Interviewer: The target is an RNA polymerase alpha subunit C-terminal domain-containing protein from Macrococcus: MKLEHVSNTLLKQVNKMELPKISKPALRALGSINVKTLEDVTKYSEAELLALHGFGPKAIRILKEVMEEQGLKFKEE

The starting antibody Fv is: VH: QVQLQQPGAELVKPGASVKLSCKASGYTFTSKRIHWVKQRPGHGLEWIGEIDIDSGIPNYNEKIQKKATLTADKSSSTAFMQLSSLTSEDSAVYYCARIEYYTGDSVWGAGTTVTVSS VL: DILLTQSPAILSVSPGERVSFSCRASQSIDKELHWYQQRTNGSPRLLIKYATESVSGIPSRFSGSGSGTDFTLSINSVESEDIANYYCQQLDDFPLTFGSGTKLEIK

This is the structural model for those sequences.
């Protein structure tokens, strides 16, 4: 199936599942646990992410905001 | 309204350990993360770390010598900080605080004054 | 570590004067900065969050401005109860850090 058959709604959903712009150290921290999309973030709690080396309070604040906009939640702590 | 209760003072001997408590209470408890801050006269405020009460997962200030161990008891909504191998440099006021990363709101305990004296 | 430099160490003003507190960050922290008041023998009290946002229960004479590296806390008409130390705190990255403080004195 070619990409051009994907609806505009599905393409918006795929784009909204991208990680927001956060610092390079925070991106590396998420990469170390194979988190590459907002959906992957839902596998982890805030506390688990904040314990990662390089992942900071600004990054979690940005993630919380974007997660809320997409109706996604962190894993329950 | 969230409140953080800390004992007022602890007098301890050099080389000993002390366990400080911070009991959270209130009508709304949206963040269960408790921060610990040390204040020595003439040295300002130093962030020690934080702990999530529900998971018990701590996050420490990696830039200072580890002196503290953070734990939590979910059932009593209480965070603890154990300070080990105490010296006179550990004499300080130790605050617990809730500092919310999304809203920016914070609530602070009254602080526990630790005096290390022979 | 993100260093926060507060200047001056002591501000001496008369009642009713406008006063401003400076906090400079060693790198850009966008708006990730809080201001606290600490009276003698008291706990830190949040005055301003995220550089400019008001806090419920704080008198309107307190305001914050700035972003990036330069931040200002202002009291537009100082009152005697404002005698305290004032600290900035950054929440951009770990470890969380505080400025060394500015003491406000009333002449």
């Amino acid at each position: 199936m070619k990409l051009e058959h994907v609806s505009n709604t599905l393409l918006k959903q795929v784009n909204k599942m991208e990680l927001p712009k956060i610092s390079k150290p925070a991106l590396r921290a998420l990469g170390s646990i194979n988190v590459k999309t907002l959906e992957d973030v839902t596998k982890y709690s805030e506390a688990e992410l904040l314990a990662l080396h390089g992942f900071g309070p600004k990054a979690i604040r940005i993630l919380k905001e974007v997660m809320e906009e997409q109706g996604l939640k962190f894993k329950e702590e | 309204q969230v409140q953080l209760q800390q004992p007022g003072a602890e007098l301890v001997k050099p080389g000993a350990s002390v366990k400080l408590s911070c009991k959270a209470s209130g009508y709304t408890f949206t963040s269960k993360r408790i921060h610990w801050v040390k204040q020595r006269p003439g040295h300002g405020l130093e962030w020690i770390g934080e702990i999530d009460i529900d998971s018990g997962i701590p996050n420490y200030n990696e830039k200072i010598q580890k002196k503290a161990t953070l734990t939590a008891d979910k059932s009593s909504s209480t965070a603890f900080m154990q300070l080990s191998s105490l010296t006179s440099e550990d004499s300080a006021v130790y605050y617990c605080a809730r500092i919310e990363y999304y809203t920016g709101d914070s609530v602070w305990g009254a602080g526990t004054t630790v005096t290390v004296s022979s | 570590d993100i260093l926060l430099t507060q200047s001056p160490a002591i501000l001496s003003v008369s009642p009713g004067e406008r006063v401003s507190f400076s906090c400079r960050a060693s790198q850009s922290i966008d708006k990730e900065l809080h201001w606290y008041q600490q009276r003698t023998n008291g706990s830190p009290r949040l005055l301003i969050k995220y550089a400019t946002e008001s806090v419920s229960g704080i008198p309107s004479r307190f305001s914050g401005s700035g972003s990036g590296t330069d931040f200002t806390l202002s009291i537009n008409s100082v009152e005697s109860e404002d005698i305290a130390n004032y600290y900035c705190q950054q929440l951009d990255d770990f470890p969380l850090t505080f400025g060394s403080g500015t003491k406000l004195e009333i002449k």

Where do they meet?

Designer: On a largely helical surface, where the target's Leu50, Pro57 and Ile60 form a hydrophobic patch, Lys58 and Arg61 supply positive charge, and Glu46 and Glu77 supply negative charge. Antibody residues carry HC or LC for heavy or light chain, numbered sequentially along each; unlabelled residues are the target's. Both the structures and the shifts in binding are computed, not measured.

Interviewer: The first round takes HC aspartate 54 to asparagine, in CDR-H2 against Glu77. What happens?

Designer: It ranks better and becomes the template for further mutations. The asparagine still rests on Glu77, although HC Ile57 loses contact with Glu48. A neutral amide probably suits the acidic neighbour better.

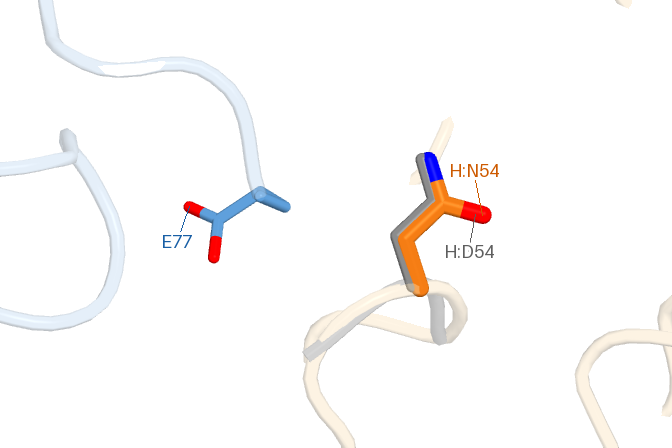
HC aspartate 54 to asparagine beside Glu77, with the old side chain gray, the new orange and the target blue. The close-ups each come from a single predicted structure, whose polar contacts are dashed; the text follows the consensus of the predictions, so the two can differ.

Interviewer: What about HC glutamate 100 to aspartate with HC serine 106 to alanine? Neither CDR-H3 residue steadily touches the target.

Designer: The modelled interaction gets stronger, and both are kept. They still make no lasting contact, but HC Tyr102 trades Glu65 for packing on Ile60 and Glu46, hydrogen bonding to the latter. The pair may reposition the loop.

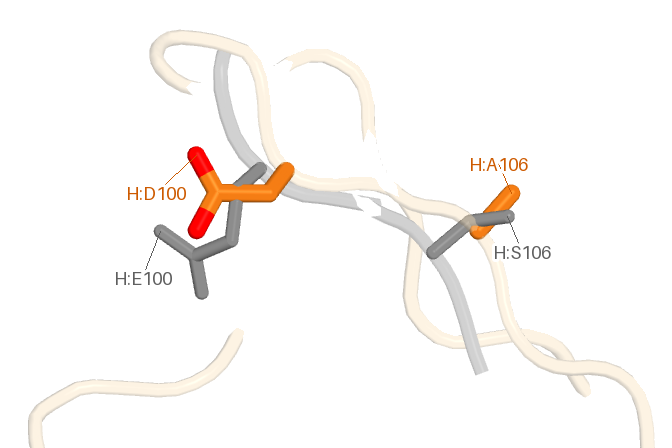
HC glutamate 100 to aspartate and HC serine 106 to alanine.

Interviewer: And LC leucine 96 to tyrosine, where CDR-L3 grazes Pro57?

Designer: That ranks far worse. The complex cannot be placed reliably, so I can only infer that the larger ring lacks room.

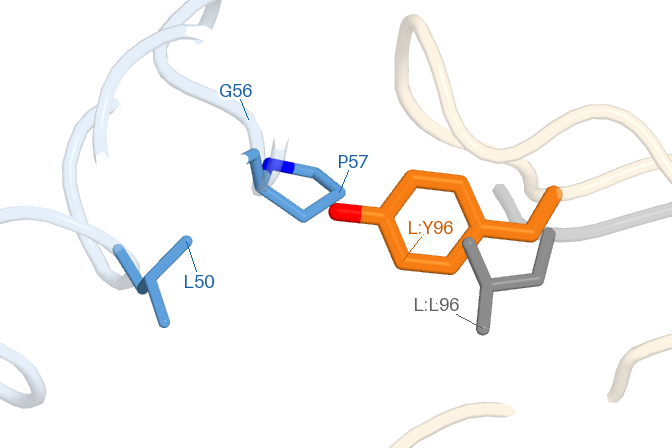
LC leucine 96 to tyrosine, with Leu50, Gly56 and Pro57.

Interviewer: Next is HC aspartate 52 to tyrosine. This CDR-H2 acid lies against Ala47 and the similarly charged Glu77.

Designer: It is expected to hurt badly, and no dependable arrangement emerges. Despite the apparent repulsion, the aspartate may support the loop's shape.

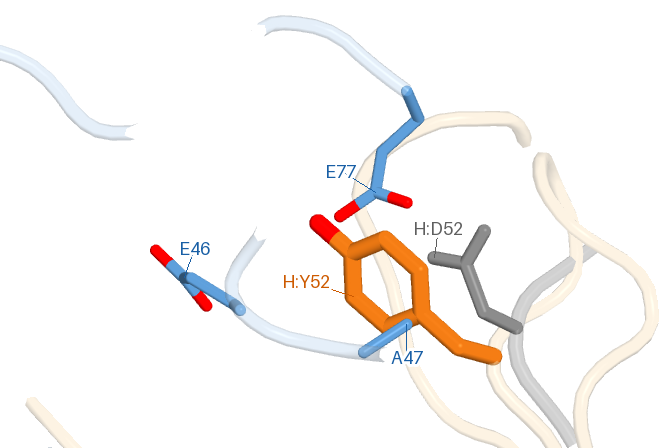
HC aspartate 52 to tyrosine, with Glu46, Ala47 and Glu77.

Interviewer: How about HC isoleucine 53 to leucine plus LC glutamate 53 to glutamine? Each sits in its chain's second CDR, without steady target contact.

Designer: This is expected to be a stronger binder, and it becomes the template. Neither new residue engages the target, though framework HC Glu62 regains a hydrogen bond to His53 present at the start. The contacts give neither mutation clear credit.

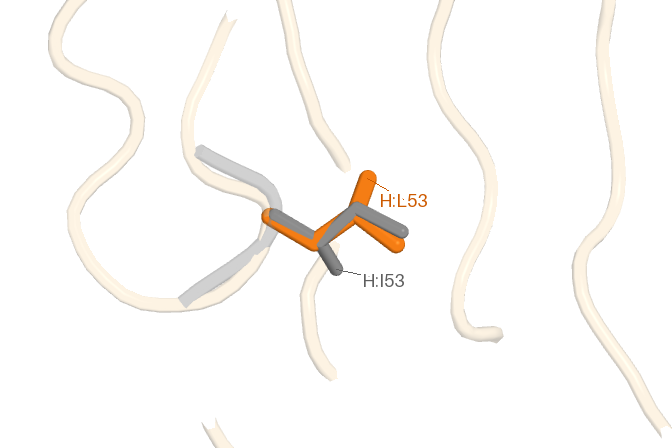
HC isoleucine 53 to leucine.

Interviewer: Now HC serine 31 to glutamate with LC tyrosine 50 to aspartate. The CDR-H1 serine has no regular partner, while the CDR-L2 tyrosine leans on Arg61.

Designer: The modelled interaction gets much weaker. Neither acid holds a contact, HC Asp52 leaves Glu77, and HC Tyr101 leaves Ile60. Losing the ring against Arg61 is a plausible cause, but the glutamate could contribute.

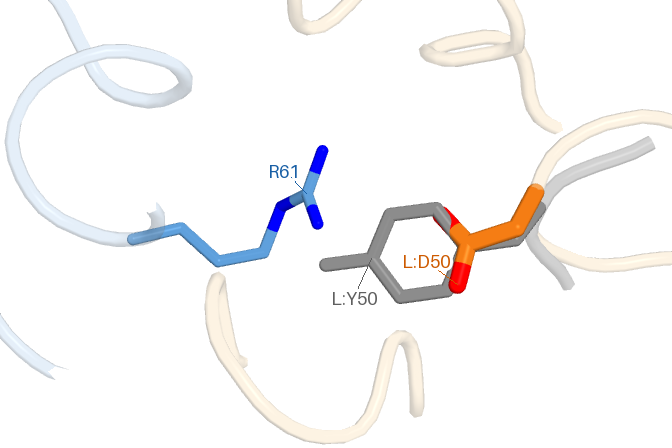
LC tyrosine 50 to aspartate, with Arg61.

Interviewer: In CDR-L1, LC Glu32 touches Lys58 and forms a salt bridge with Arg61. What does LC glutamate 32 to aspartate do?

Designer: It ranks about the same, so the template stays. The shorter acid keeps the bridge, which may be what matters, while its Lys58 contact and the HC Glu62 bond to His53 disappear.

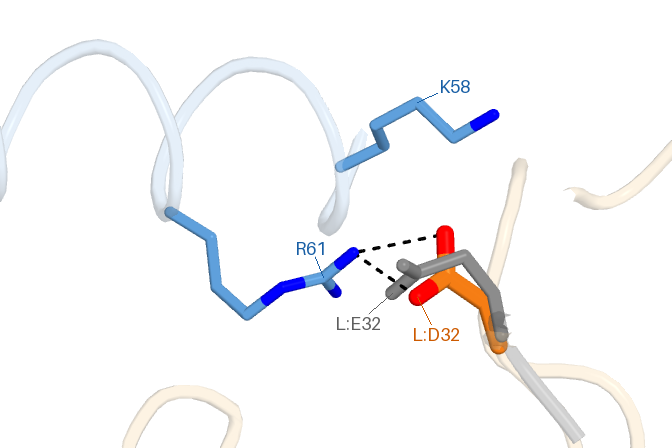
LC glutamate 32 to aspartate, with Lys58 and Arg61.

Interviewer: And LC aspartate 93 to threonine, where CDR-L3 brushes Gly56 and Pro57?

Designer: The modelled interaction is essentially unchanged, and the mutation is dropped. Threonine only skims Pro57, suggesting a peripheral position. HC Arg33 gains a salt bridge to Glu46 and LC Asp92 packs against Lys58, without evident benefit.

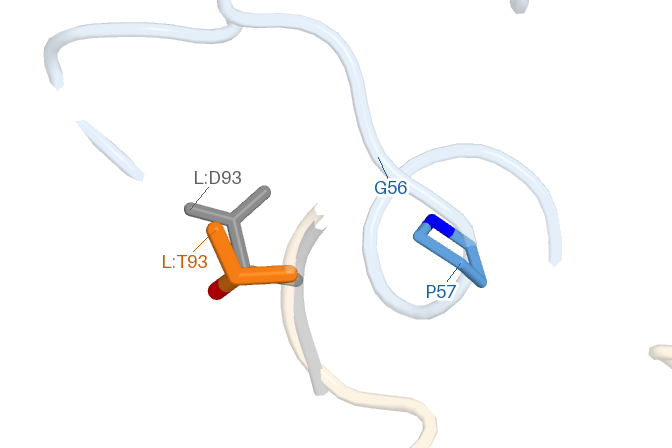
LC aspartate 93 to threonine, with Gly56 and Pro57.

Interviewer: Its neighbour covers Leu50, Gly56 and Pro57. How does LC phenylalanine 94 to tryptophan fare?

Designer: It ranks worse. Tryptophan keeps those contacts and adds hydrogen bonds to the backbone of Leu50 and Phe55. LC Leu96 also settles on Pro57, but HC Ser55 loses its contact with Glu77. Perhaps the bigger ring shifts the overall fit, costing more than the bonds return.

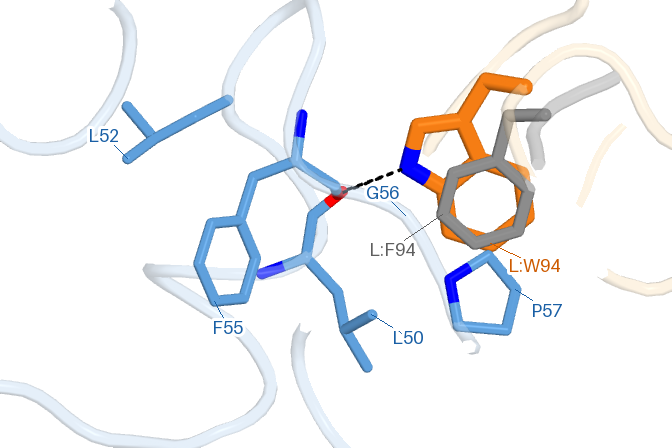
LC phenylalanine 94 to tryptophan, with Leu50, Phe55, Gly56 and Pro57.

Interviewer: What about HC aspartate 52 to asparagine, beside Ala47 and Glu77?

Designer: It is expected to be a far weaker binder, with no trustworthy placement. Since a similarly sized amide fails as tyrosine does, the carboxylate itself seems important.

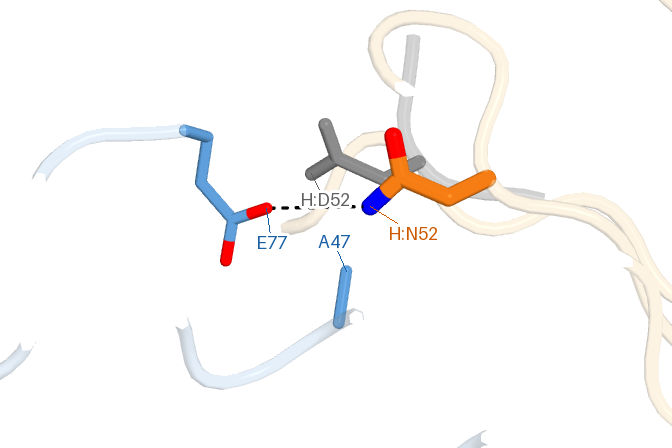
HC aspartate 52 to asparagine, with Ala47 and Glu77.

Interviewer: Then HC tyrosine 102 to isoleucine? This CDR-H3 residue hydrogen bonds to Glu46 and lies across it, Ile60, Arg61 and Lys64.

Designer: That is expected to hurt. Isoleucine retains only Arg61 and Lys64, and LC Asp92 loses a backbone hydrogen bond with Lys58. The shorter side chain, lacking a hydroxyl, apparently cannot span this surface.

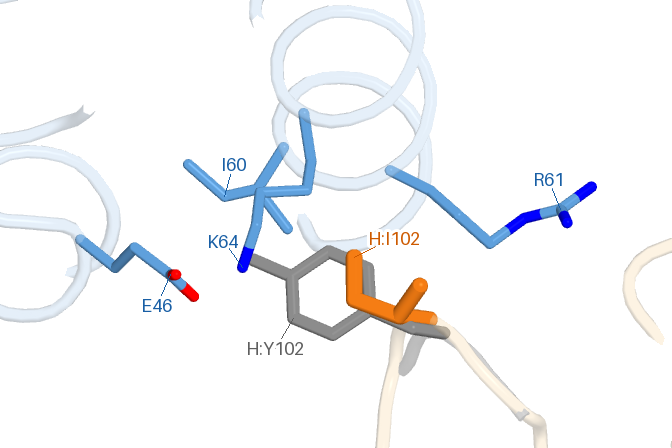
HC tyrosine 102 to isoleucine, with Glu46, Ile60, Arg61 and Lys64.

Interviewer: This round pairs HC serine 31 to tryptophan with HC serine 55 to asparagine. Only the latter serine, in CDR-H2, has a steady partner, Glu77.

Designer: Together they rank far worse. Tryptophan finds no stable contact, and asparagine merely grazes Ser45 and Ala47. HC Asp52 parts from Glu77, and HC Glu62 from His53. CDR-H2 may need the small serine, though neither mutation is isolated.

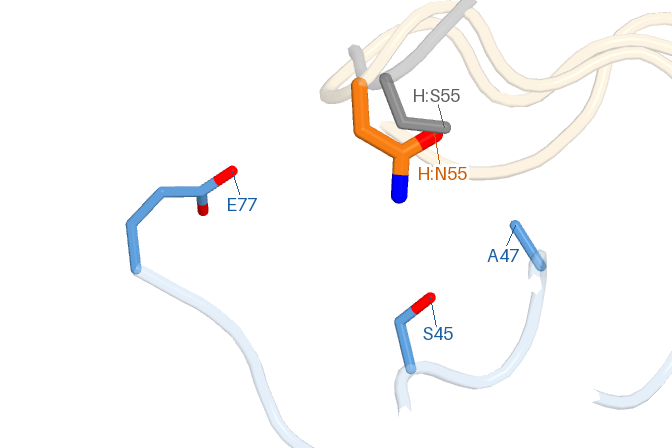
HC serine 55 to asparagine, with Ser45, Ala47 and Glu77.

Interviewer: And HC proline 58 to glycine with HC tyrosine 101 to phenylalanine? The CDR-H2 proline brushes Ala51; the CDR-H3 tyrosine sits on Leu50, Pro57 and Ile60.

Designer: The ranking hardly moves, and the template stands. Glycine makes no steady contact, while phenylalanine covers the same patch, suggesting the hydroxyl is dispensable. HC Tyr102 picks up Glu65 and a hydrogen bond to Glu68, while HC Glu62 releases His53.

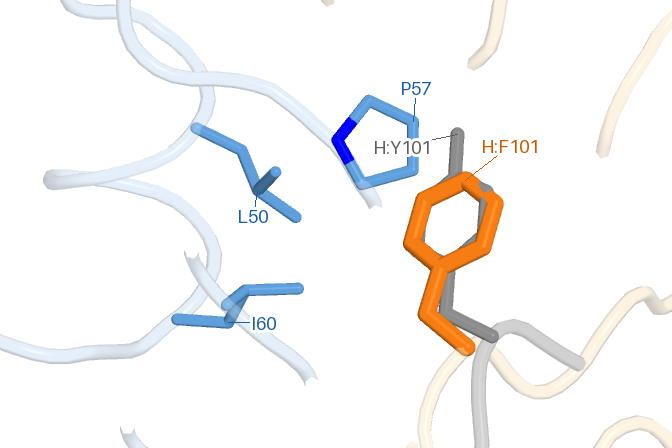
HC tyrosine 101 to phenylalanine, with Leu50, Pro57 and Ile60.

Interviewer: What of HC phenylalanine 29 to serine, a CDR-H1 position with no lasting target contact?

Designer: It ranks about level and is not kept. Serine also stays off the target, which may explain the tolerance, although HC Tyr101 gains a backbone hydrogen bond to Arg61.

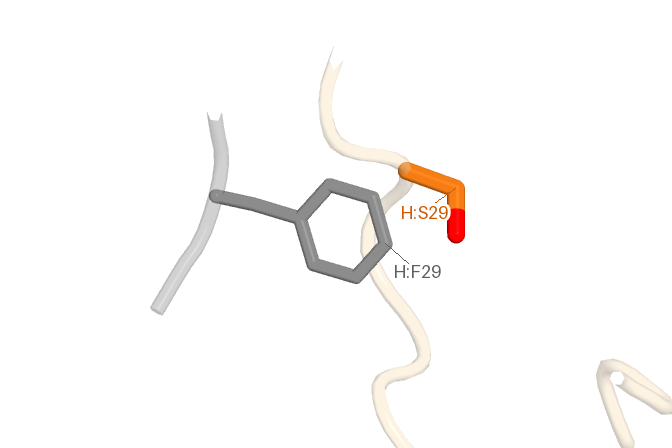
HC phenylalanine 29 to serine, with the old binder laid onto the new pose.

Interviewer: How about HC tyrosine 101 to alanine, over Leu50, Pro57 and Ile60?

Designer: The modelled interaction gets far weaker, and the binding geometry is uncertain. A methyl group presumably cannot cover the patch as either aromatic ring does.

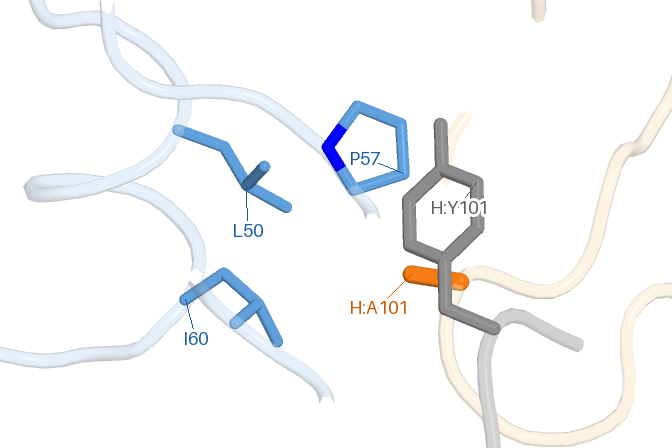
HC tyrosine 101 to alanine, with Leu50, Pro57 and Ile60.

Interviewer: And HC arginine 33 to asparagine, where CDR-H1 presses on Leu50?

Designer: It is expected to hurt greatly. Asparagine scarcely reaches Leu50, HC Asp52 loses Glu77, and LC Asp92 loses its backbone bond with Lys58. Arginine's length probably matters, and its charge may offset nearby acids.

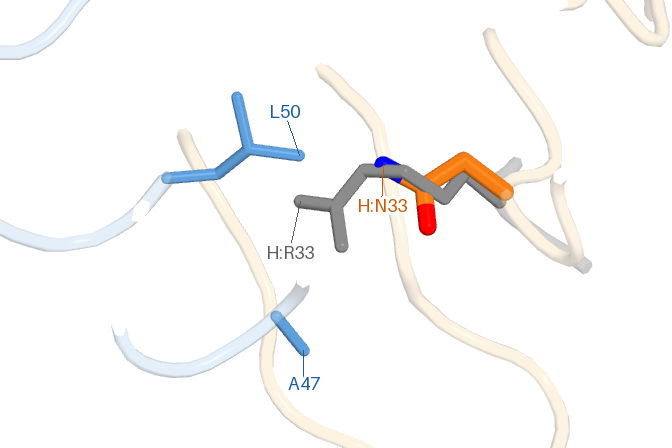
HC arginine 33 to asparagine, with Ala47 and Leu50.

Interviewer: Now HC asparagine 59 to leucine joins HC tyrosine 101 to phenylalanine. The CDR-H2 asparagine hydrogen bonds to Leu50's backbone, and the tyrosine covers the hydrophobic patch.

Designer: This ranks far worse. Leucine only brushes Leu50 and Ala51, while phenylalanine keeps its packing. Contacts with Glu77 and His53 are lost elsewhere, and others form with Glu46, Glu65 and Glu68. Since phenylalanine is tolerated in the earlier pairing, the missing backbone bond is the likelier cause.

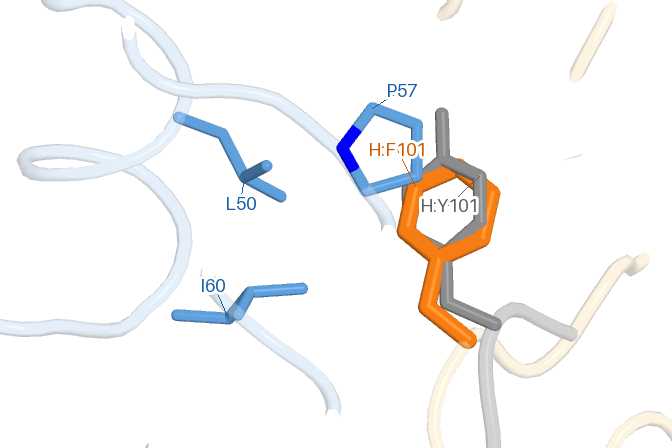
HC tyrosine 101 to phenylalanine, beside Leu50, Pro57 and Ile60.

Interviewer: Which design is best overall?

Designer: The round five template, carrying HC Leu53, HC Asn54, HC Asp100, HC Ala106 and LC Gln53. It ranks far better than the start, with a confidently predicted interface: VH: QVQLQQPGAELVKPGASVKLSCKASGYTFTSKRIHWVKQRPGHGLEWIGEIDLNSGIPNYNEKIQKKATLTADKSSSTAFMQLSSLTSEDSAVYYCARIDYYTGDAVWGAGTTVTVSS VL: DILLTQSPAILSVSPGERVSFSCRASQSIDKELHWYQQRTNGSPRLLIKYATQSVSGIPSRFSGSGSGTDFTLSINSVESEDIANYYCQQLDDFPLTFGSGTKLEIK

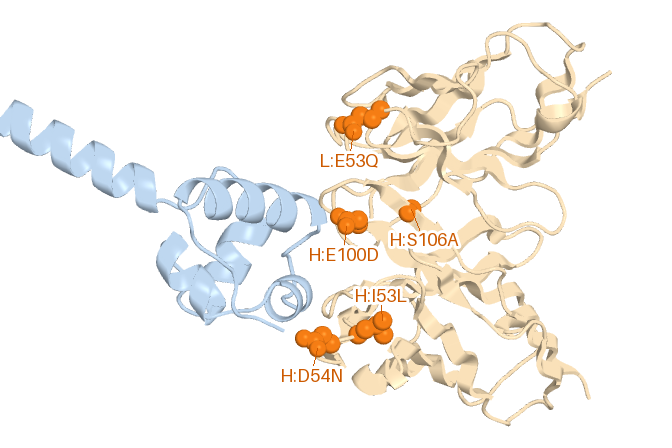
The final complex, target pale blue and binder pale orange, with side chains that differ from the start as orange spheres.

Interviewer: So what does this target want?

Designer: The predictions favor aromatic cover for the hydrophobic patch: a ring at HC 101, tyrosine at HC 102, and phenylalanine over tryptophan at LC 94. Leu50 also takes the long HC Arg33 and a backbone hydrogen bond from HC Asn59. Lys58 pairs with acids at LC 30 and LC 92, and Arg61 with an acid at LC 32 and the ring of LC Tyr50. Near Glu77, the preference is neutral HC Asn54, charged HC Asp52 and probably small HC Ser55.

They disfavor tyrosine at LC 96, trimming the large contact residues, and assuming that every nearby like charge should go or every added hydrogen bond helps.